The target was the bacterial anaerobic ribonucleoside-triphosphate reductase activating protein.

Target sequence: MTAPETVVRYYNFDIVFAEIPGETTLAINIANCPNRCPGCHSPHLQADAGHVLDAAELRALLERYGRSVTCVCFMGGDAAPHRIARLAEVVRQELPVLHVGWYSGRQELPEGFAPQVFDYIKLGGWVESLGPLTSPTTNQRLYRIGPAGAMEDITEQFRHKP

Starting binder sequence: GMLILLQIVGEYADKASFDPDDNLVFSYRADDGRELEVTMSPARQARFLADLARRAADLRRYTRREFAKAARRLRQ

Predicted complex (target, then binder):
Amino acid sequence: MTAPETVVRYYNFDIVFAEIPGETTLAINIANCPNRCPGCHSPHLQADAGHVLDAAELRALLERYGRSVTCVCFMGGDAAPHRIARLAEVVRQELPVLHVGWYSGRQELPEGFAPQVFDYIKLGGWVESLGPLTSPTTNQRLYRIGPAGAMEDITEQFRHKP
Amino acid sequence: GMLILLQIVGEYADKASFDPDDNLVFSYRADDGRELEVTMSPARQARFLADLARRAADLRRYTRREFAKAARRLRQ
């Protein structure tokens, strides 16, 4: 058993259409971002605020919105990566048809992390001079996760505007 | 259902949200350059979905008309 991670909190959620190509996504905006990226576009996600996102709260969101989307994506949560993975398991158990994503600011996954619960993981923090995922100079990478945990870089899908 | 509506919204807007009363809210730029905020009540959402099959031949025009009815101009 690892040491307890920070309780996951979310500030709000949005329906997003481009963050994961080809998906209509319930994006859950996680509070308490530990990454202190210069020029961060979501500074309110760096505070210890918002609503507790436990399994019961997530199930409530899924009951209301899960049949209206194709994907659920956790936007943030680097203070508690294993809690994010456990929440992803809840999504898979409750609505197996949904894809599950994670937008992380980490450069690499935590040691011993098993990514197979996700269909997508974005890595790389925001660096203003390098730009967003749509920029050819971006440091960020979007990966599709295979059944065995293989991570396929699909960032090029942002370079061909729909 | 609702997935179909959200997929249509995604052709006009980068994101959408639901407020506490389940109104669907999003912003888009109209062809004439006005920036509009659309708020669709649950009743408008249901009516839109019920009308879609009857409107297939001119879906884009119908969609723009219905969004305009639920929209207001954003402050500049």

All structures and binding effects described here were computed, and would need experimental confirmation.

## Mutant 1

The substitutions were L3→M/A16→G/S17→N/D22→N. Binder L3 had packed against target T24, S68, V69 and T70, while A16 touched target F17 and formed a backbone hydrogen bond with I15. Binder S17 grazed target F13 and D14, and D22 formed a salt bridge with target R64. Relative to the parent sequence, the mutant was predicted to be a far poorer binder. No reliable binding mode emerged. Glycine may have loosened the binder's first strand, although no substitution could be singled out.

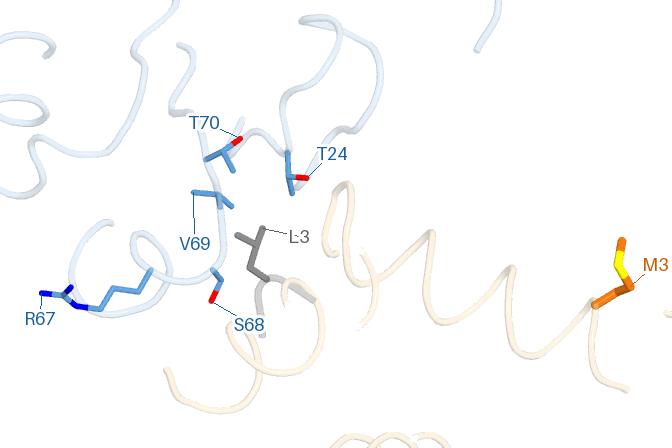
L3→M overlaid on the parent pose near target T24 and R67–T70, with the old side chain gray, the new one orange and target residues blue. Throughout, dashed lines are the polar contacts of just the one model drawn; the text goes by what most predictions agree on, which may be fewer bonds.

## Mutant 2

M40→V changed a third-strand binder residue with no persistent target contact. It did not appreciably move predicted binding and was not retained. Valine likewise made no steady contact, and a new hydrogen bond from binder D22 to target Y65 brought no evident benefit.

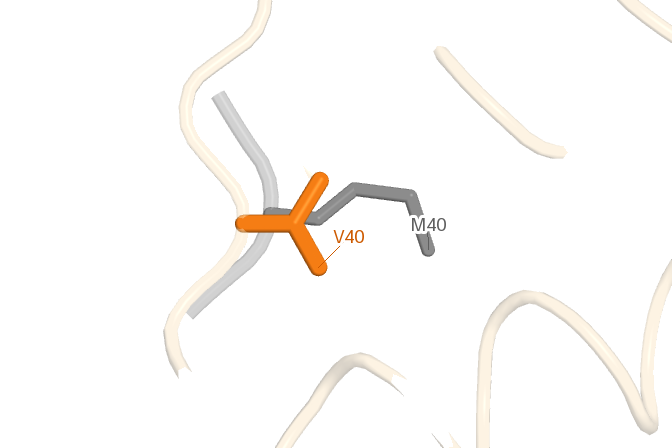
M40→V, with no target residue close enough to draw.

## Mutant 3

L6→M/Q7→E/V9→L/A13→E altered the binder's first helix and the following loop. L6 had rested on target I15 and S68, and V9 on target F17, while Q7 and A13 only brushed target T24 and F17, respectively. The substitutions greatly weakened the predicted association. The binder could not be placed with confidence, perhaps because reshaped side chains and added negative charge suited this largely nonpolar patch poorly.

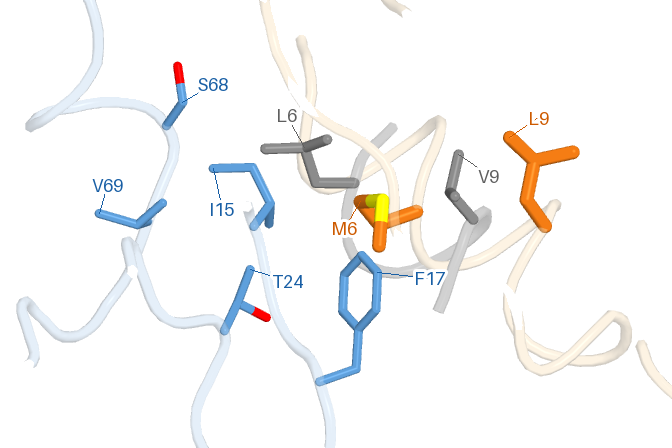
L6→M and V9→L overlaid on the parent pose near target I15, F17, T24, S68 and V69.

## Mutant 4

L3→A shortened the binder leucine that lay against target T24, S68, V69 and T70. This made predicted binding weaker. Alanine kept only the S68 contact, suggesting that a methyl group was too small to cover the surface leucine had reached.

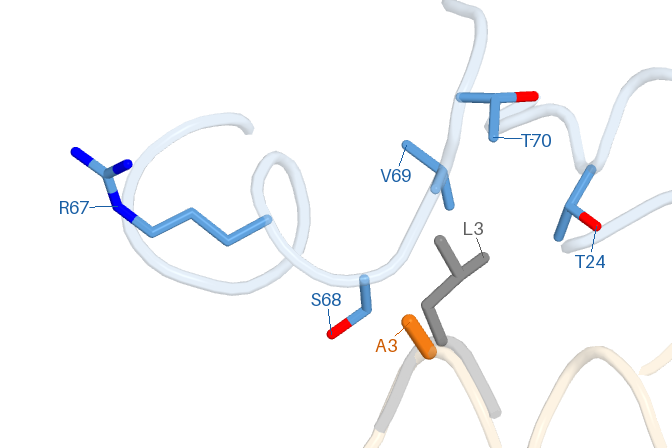
L3→A beside target T24 and R67–T70.

## Mutant 5

L6→Q replaced the binder leucine touching target I15 and S68. With this substitution, the design ended up a much weaker binder in the model. No dependable pose remained. Glutamine is similar in size but polar, and burying its amide against I15 was probably costly.

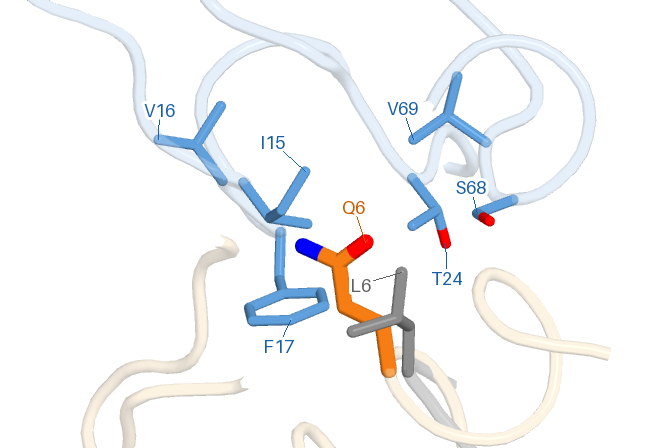
L6→Q overlaid on the parent pose near target I15–F17, T24, S68 and V69.

## Mutant 6

L3→I/L6→Y/S17→T/F18→Y changed both contacting leucines of the binder's first helix, together with S17, lightly touching target F13 and D14, and F18, packed against target I15 and Y65. Binding was expected to be far poorer. The complex was not confidently modelled. The tyrosines may have introduced bulk and hydroxyl groups that the nonpolar contacts could not accommodate.

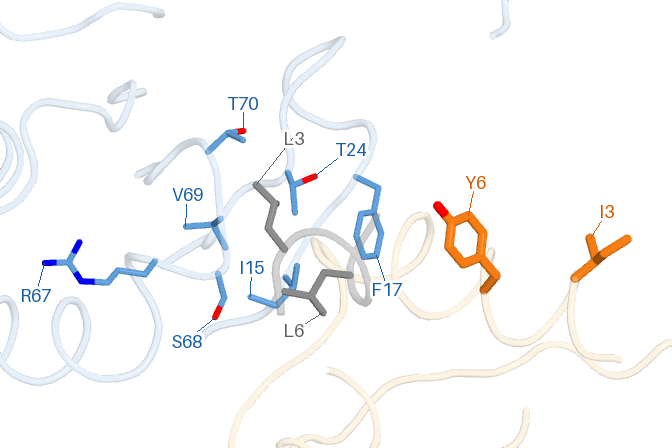
L3→I and L6→Y overlaid on the parent pose near target I15, F17, T24 and R67–T70.

## Mutant 7

In L6→W/K15→H/A16→R/F18→A, binder L6, A16 and F18 had all contacted target I15, and K15 had skimmed target D14–F17. Compared with the parent sequence, the mutant was a much poorer predicted binder. It adopted no well-defined pose. Tryptophan and arginine could have crowded the area around I15, while alanine removed the aromatic ring that had covered target Y65.

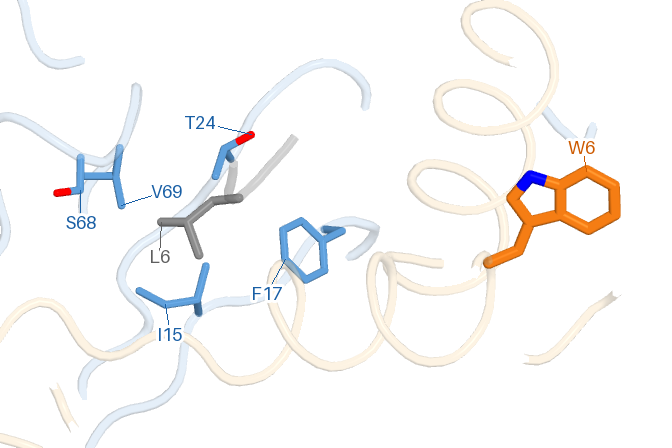
L6→W overlaid on the parent pose near target I15, F17, T24, S68 and V69.

## Mutant 8

R55→G affected a binder loop residue that had no stable contact with the target. It improved predicted binding, and the mutant became the parent sequence. Glycine made no steady contact either, so the interface did not explain the gain. Its backbone freedom may have eased the turn into the third helix.

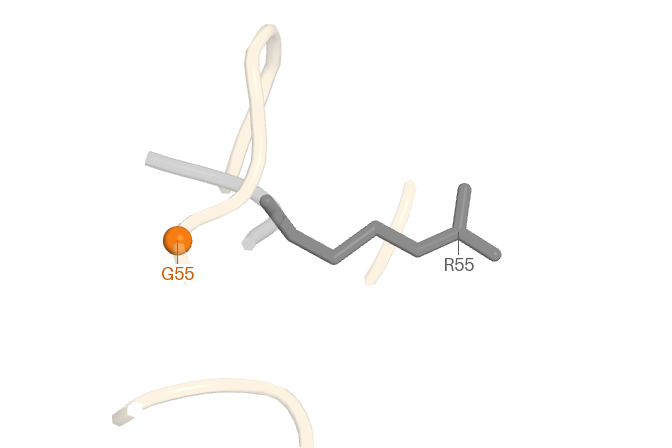
R55→G with the previous binder overlaid on the new pose, and no target residue close enough to draw.

## Mutant 9

L3→I/V9→I/A13→K/A16→I replaced binder L3, lying on target T24 and S68–T70, and three residues that touched target F17, A13 only faintly. Relative to the new parent sequence, the computed association was severely weakened. No credible pose was obtained. Isoleucine preserved hydrophobicity, but its branching near the backbone may have spoiled the fit; the lysine could also have contributed.

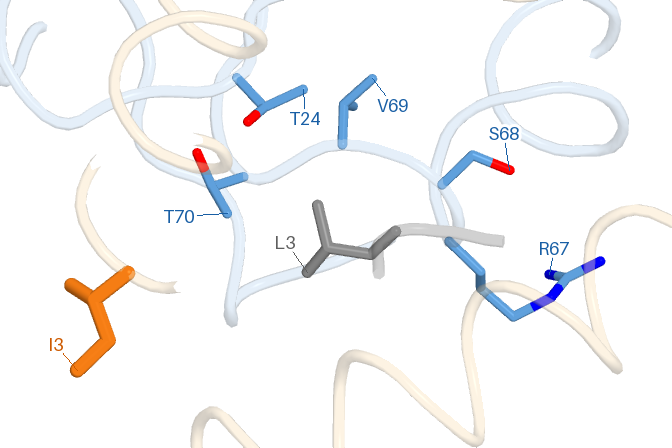
L3→I overlaid on the parent pose near target T24 and R67–T70.

## Mutant 10

L3→K exchanged the binder leucine contacting target T24 and S68–T70 for a charged residue. This made modelled binding far weaker. The binder lost its defined placement, which had survived with alanine. Position 3 thus appeared to tolerate a positive charge even less than a loss of bulk.

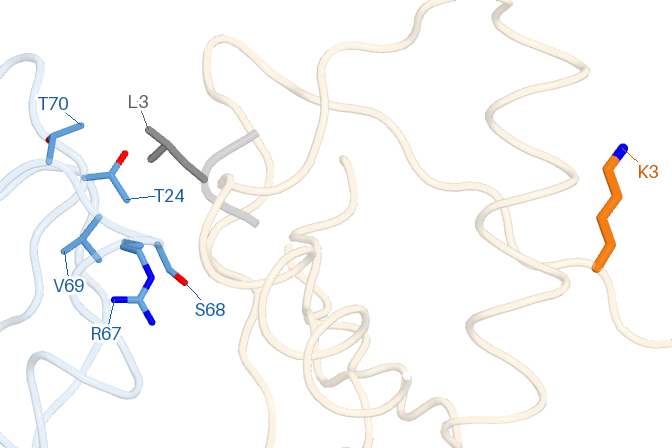
L3→K overlaid on the parent pose near target T24 and R67–T70.

## Mutant 11

A50→R lay in the binder's second helix, without sustained target contact. The resulting design was predicted to bind much like the parent sequence, which was kept. Arginine found no lasting partner on the target, consistent with a position outside the interface.

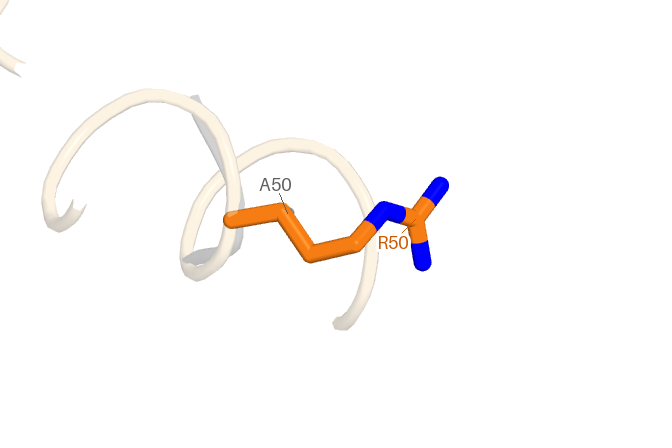
A50→R, with no target residue close enough to draw.

## Mutant 12

L6→Y/K15→L/A16→S/F18→Y replaced the binder's L6, A16 and F18 around target I15, and K15, which loosely bordered target D14–F17. With these substitutions, predicted binding was much poorer. The pose was again uncertain. Both tyrosines had also appeared in mutant 6, and hydroxyl groups may have been unfavorable near I15, but neither was tested alone.

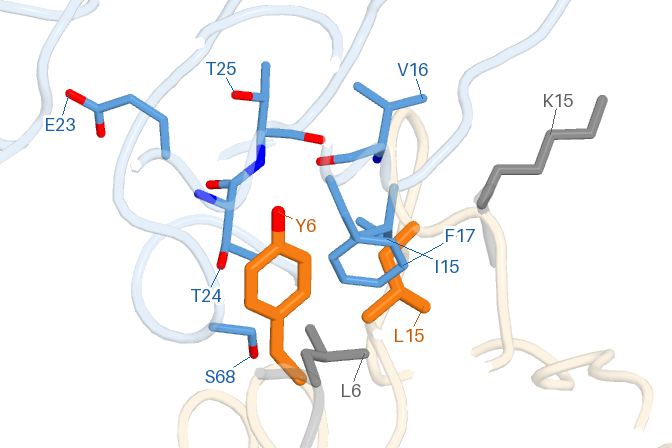
L6→Y and K15→L overlaid on the parent pose near target I15–F17, E23–T25 and S68.

## Mutant 13

In S17→R/D22→N/A56→P/T63→V, binder S17 had grazed target D14 and D22 had paired with target R64. A56 and T63, in the third helix, lacked steady target contacts. The substitutions made the design a better predicted binder, and all were carried into the parent sequence.

N22 replaced the salt bridge with a hydrogen bond to R64, and R17 lightly touched target F13 and D14, while P56 and V63 stayed off the interface. Binder L6 shifted from target I15 to F17, V9 lost its packing on F17, and K15 settled against target D14. Arginine may have complemented the acidic D14, and proline may have stabilized the start of the helix, but their contributions were not separated. D22→N had also occurred in mutant 1, so it did not ensure a gain.

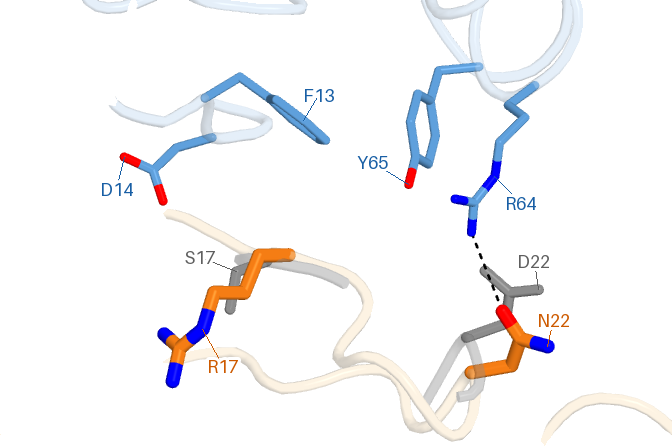
D22→N and S17→R beside target F13, D14, R64 and Y65.

## Mutant 14

L3→E/G10→S/A16→T/F18→L changed binder L3, on target T24 and S68–T70; G10, just reaching target F17; A16, on target I15 and F17; and F18, on target I15 and Y65. The combination greatly impaired predicted binding. E3 made no persistent contact, whereas T16 and L18 kept their predecessors' partners and S10 packed on F17. Binder L6, V9 and K15 also gained packing on target I15, F17 and V16, respectively. These gains apparently could not offset losing L3, the likeliest cause given mutants 4 and 10.

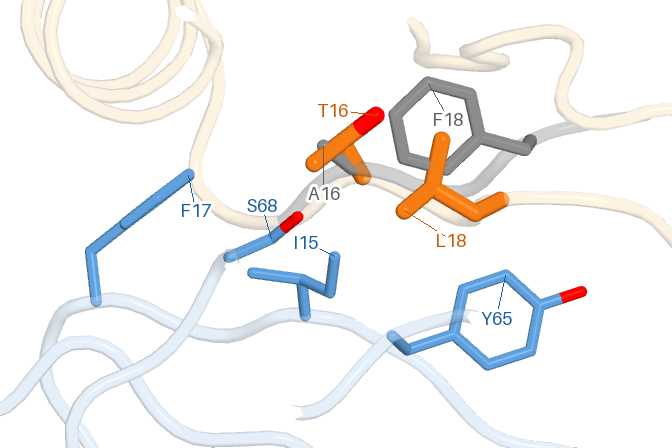
A16→T and F18→L beside target I15, F17, Y65 and S68.

## Mutant 15

Y28→R replaced a second-strand binder residue with no regular target contact. It left the predicted association essentially unaltered and was not adopted. Arginine did not engage the target, and a backbone hydrogen bond between binder D14 and target F17 disappeared with little apparent cost.

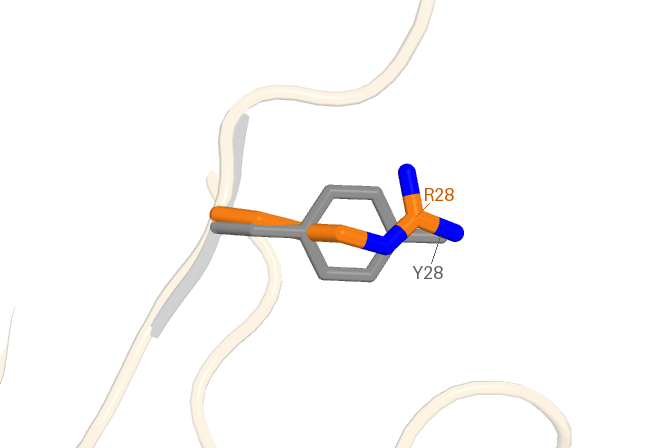
Y28→R, with no target residue close enough to draw.

## Mutant 16

R75→A removed a charge near the binder's C-terminus, where there had been no consistent target contact. Computed binding was about the same, and the parent sequence stood. Alanine also remained off the interface, which probably explained the indifference.

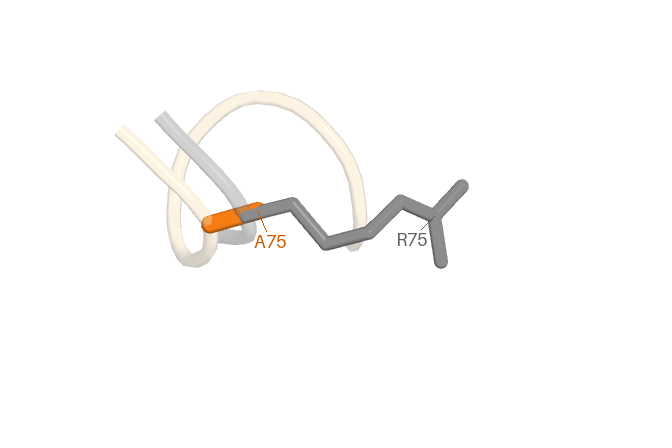
R75→A, with no target residue close enough to draw.

## Final design and target preferences

The best design was mutant 13, carrying S17→R/D22→N/R55→G/A56→P/T63→V. It had a confidently modelled interface and was predicted to bind far better than the starting binder.

Final binder sequence: GMLILLQIVGEYADKARFDPDNNLVFSYRADDGRELEVTMSPARQARFLADLARGPADLRRYVRREFAKAARRLRQ

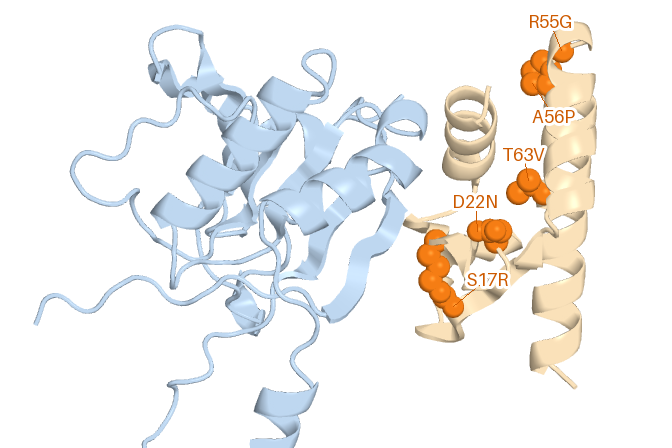
The final complex, with the target pale blue, the binder pale orange and side chains differing from the start as orange spheres.

The predictions favored a nonpolar helical face beside a paired strand. Leucine was preferred at binder position 3, against target T24 and S68–T70, and at position 6, against target F17 and S68, with M2 also covering S68. Binder D14 and A16 formed backbone hydrogen bonds with target F17 and I15, respectively, while K15 lay on target D14. Small A16 and aromatic F18, the latter against target I15 and Y65, appeared worth keeping, although neither was varied alone. At position 22, a neutral hydrogen-bonding side chain sufficed for target R64.

The clearest changes to avoid were shortening or charging position 3 and making position 6 polar. Bulky aromatics at position 6 were also suspect, though seen only in combinations. Outside the interface, the predictions favored glycine at position 55 and were largely indifferent to the substitutions at 28, 40, 50 and 75.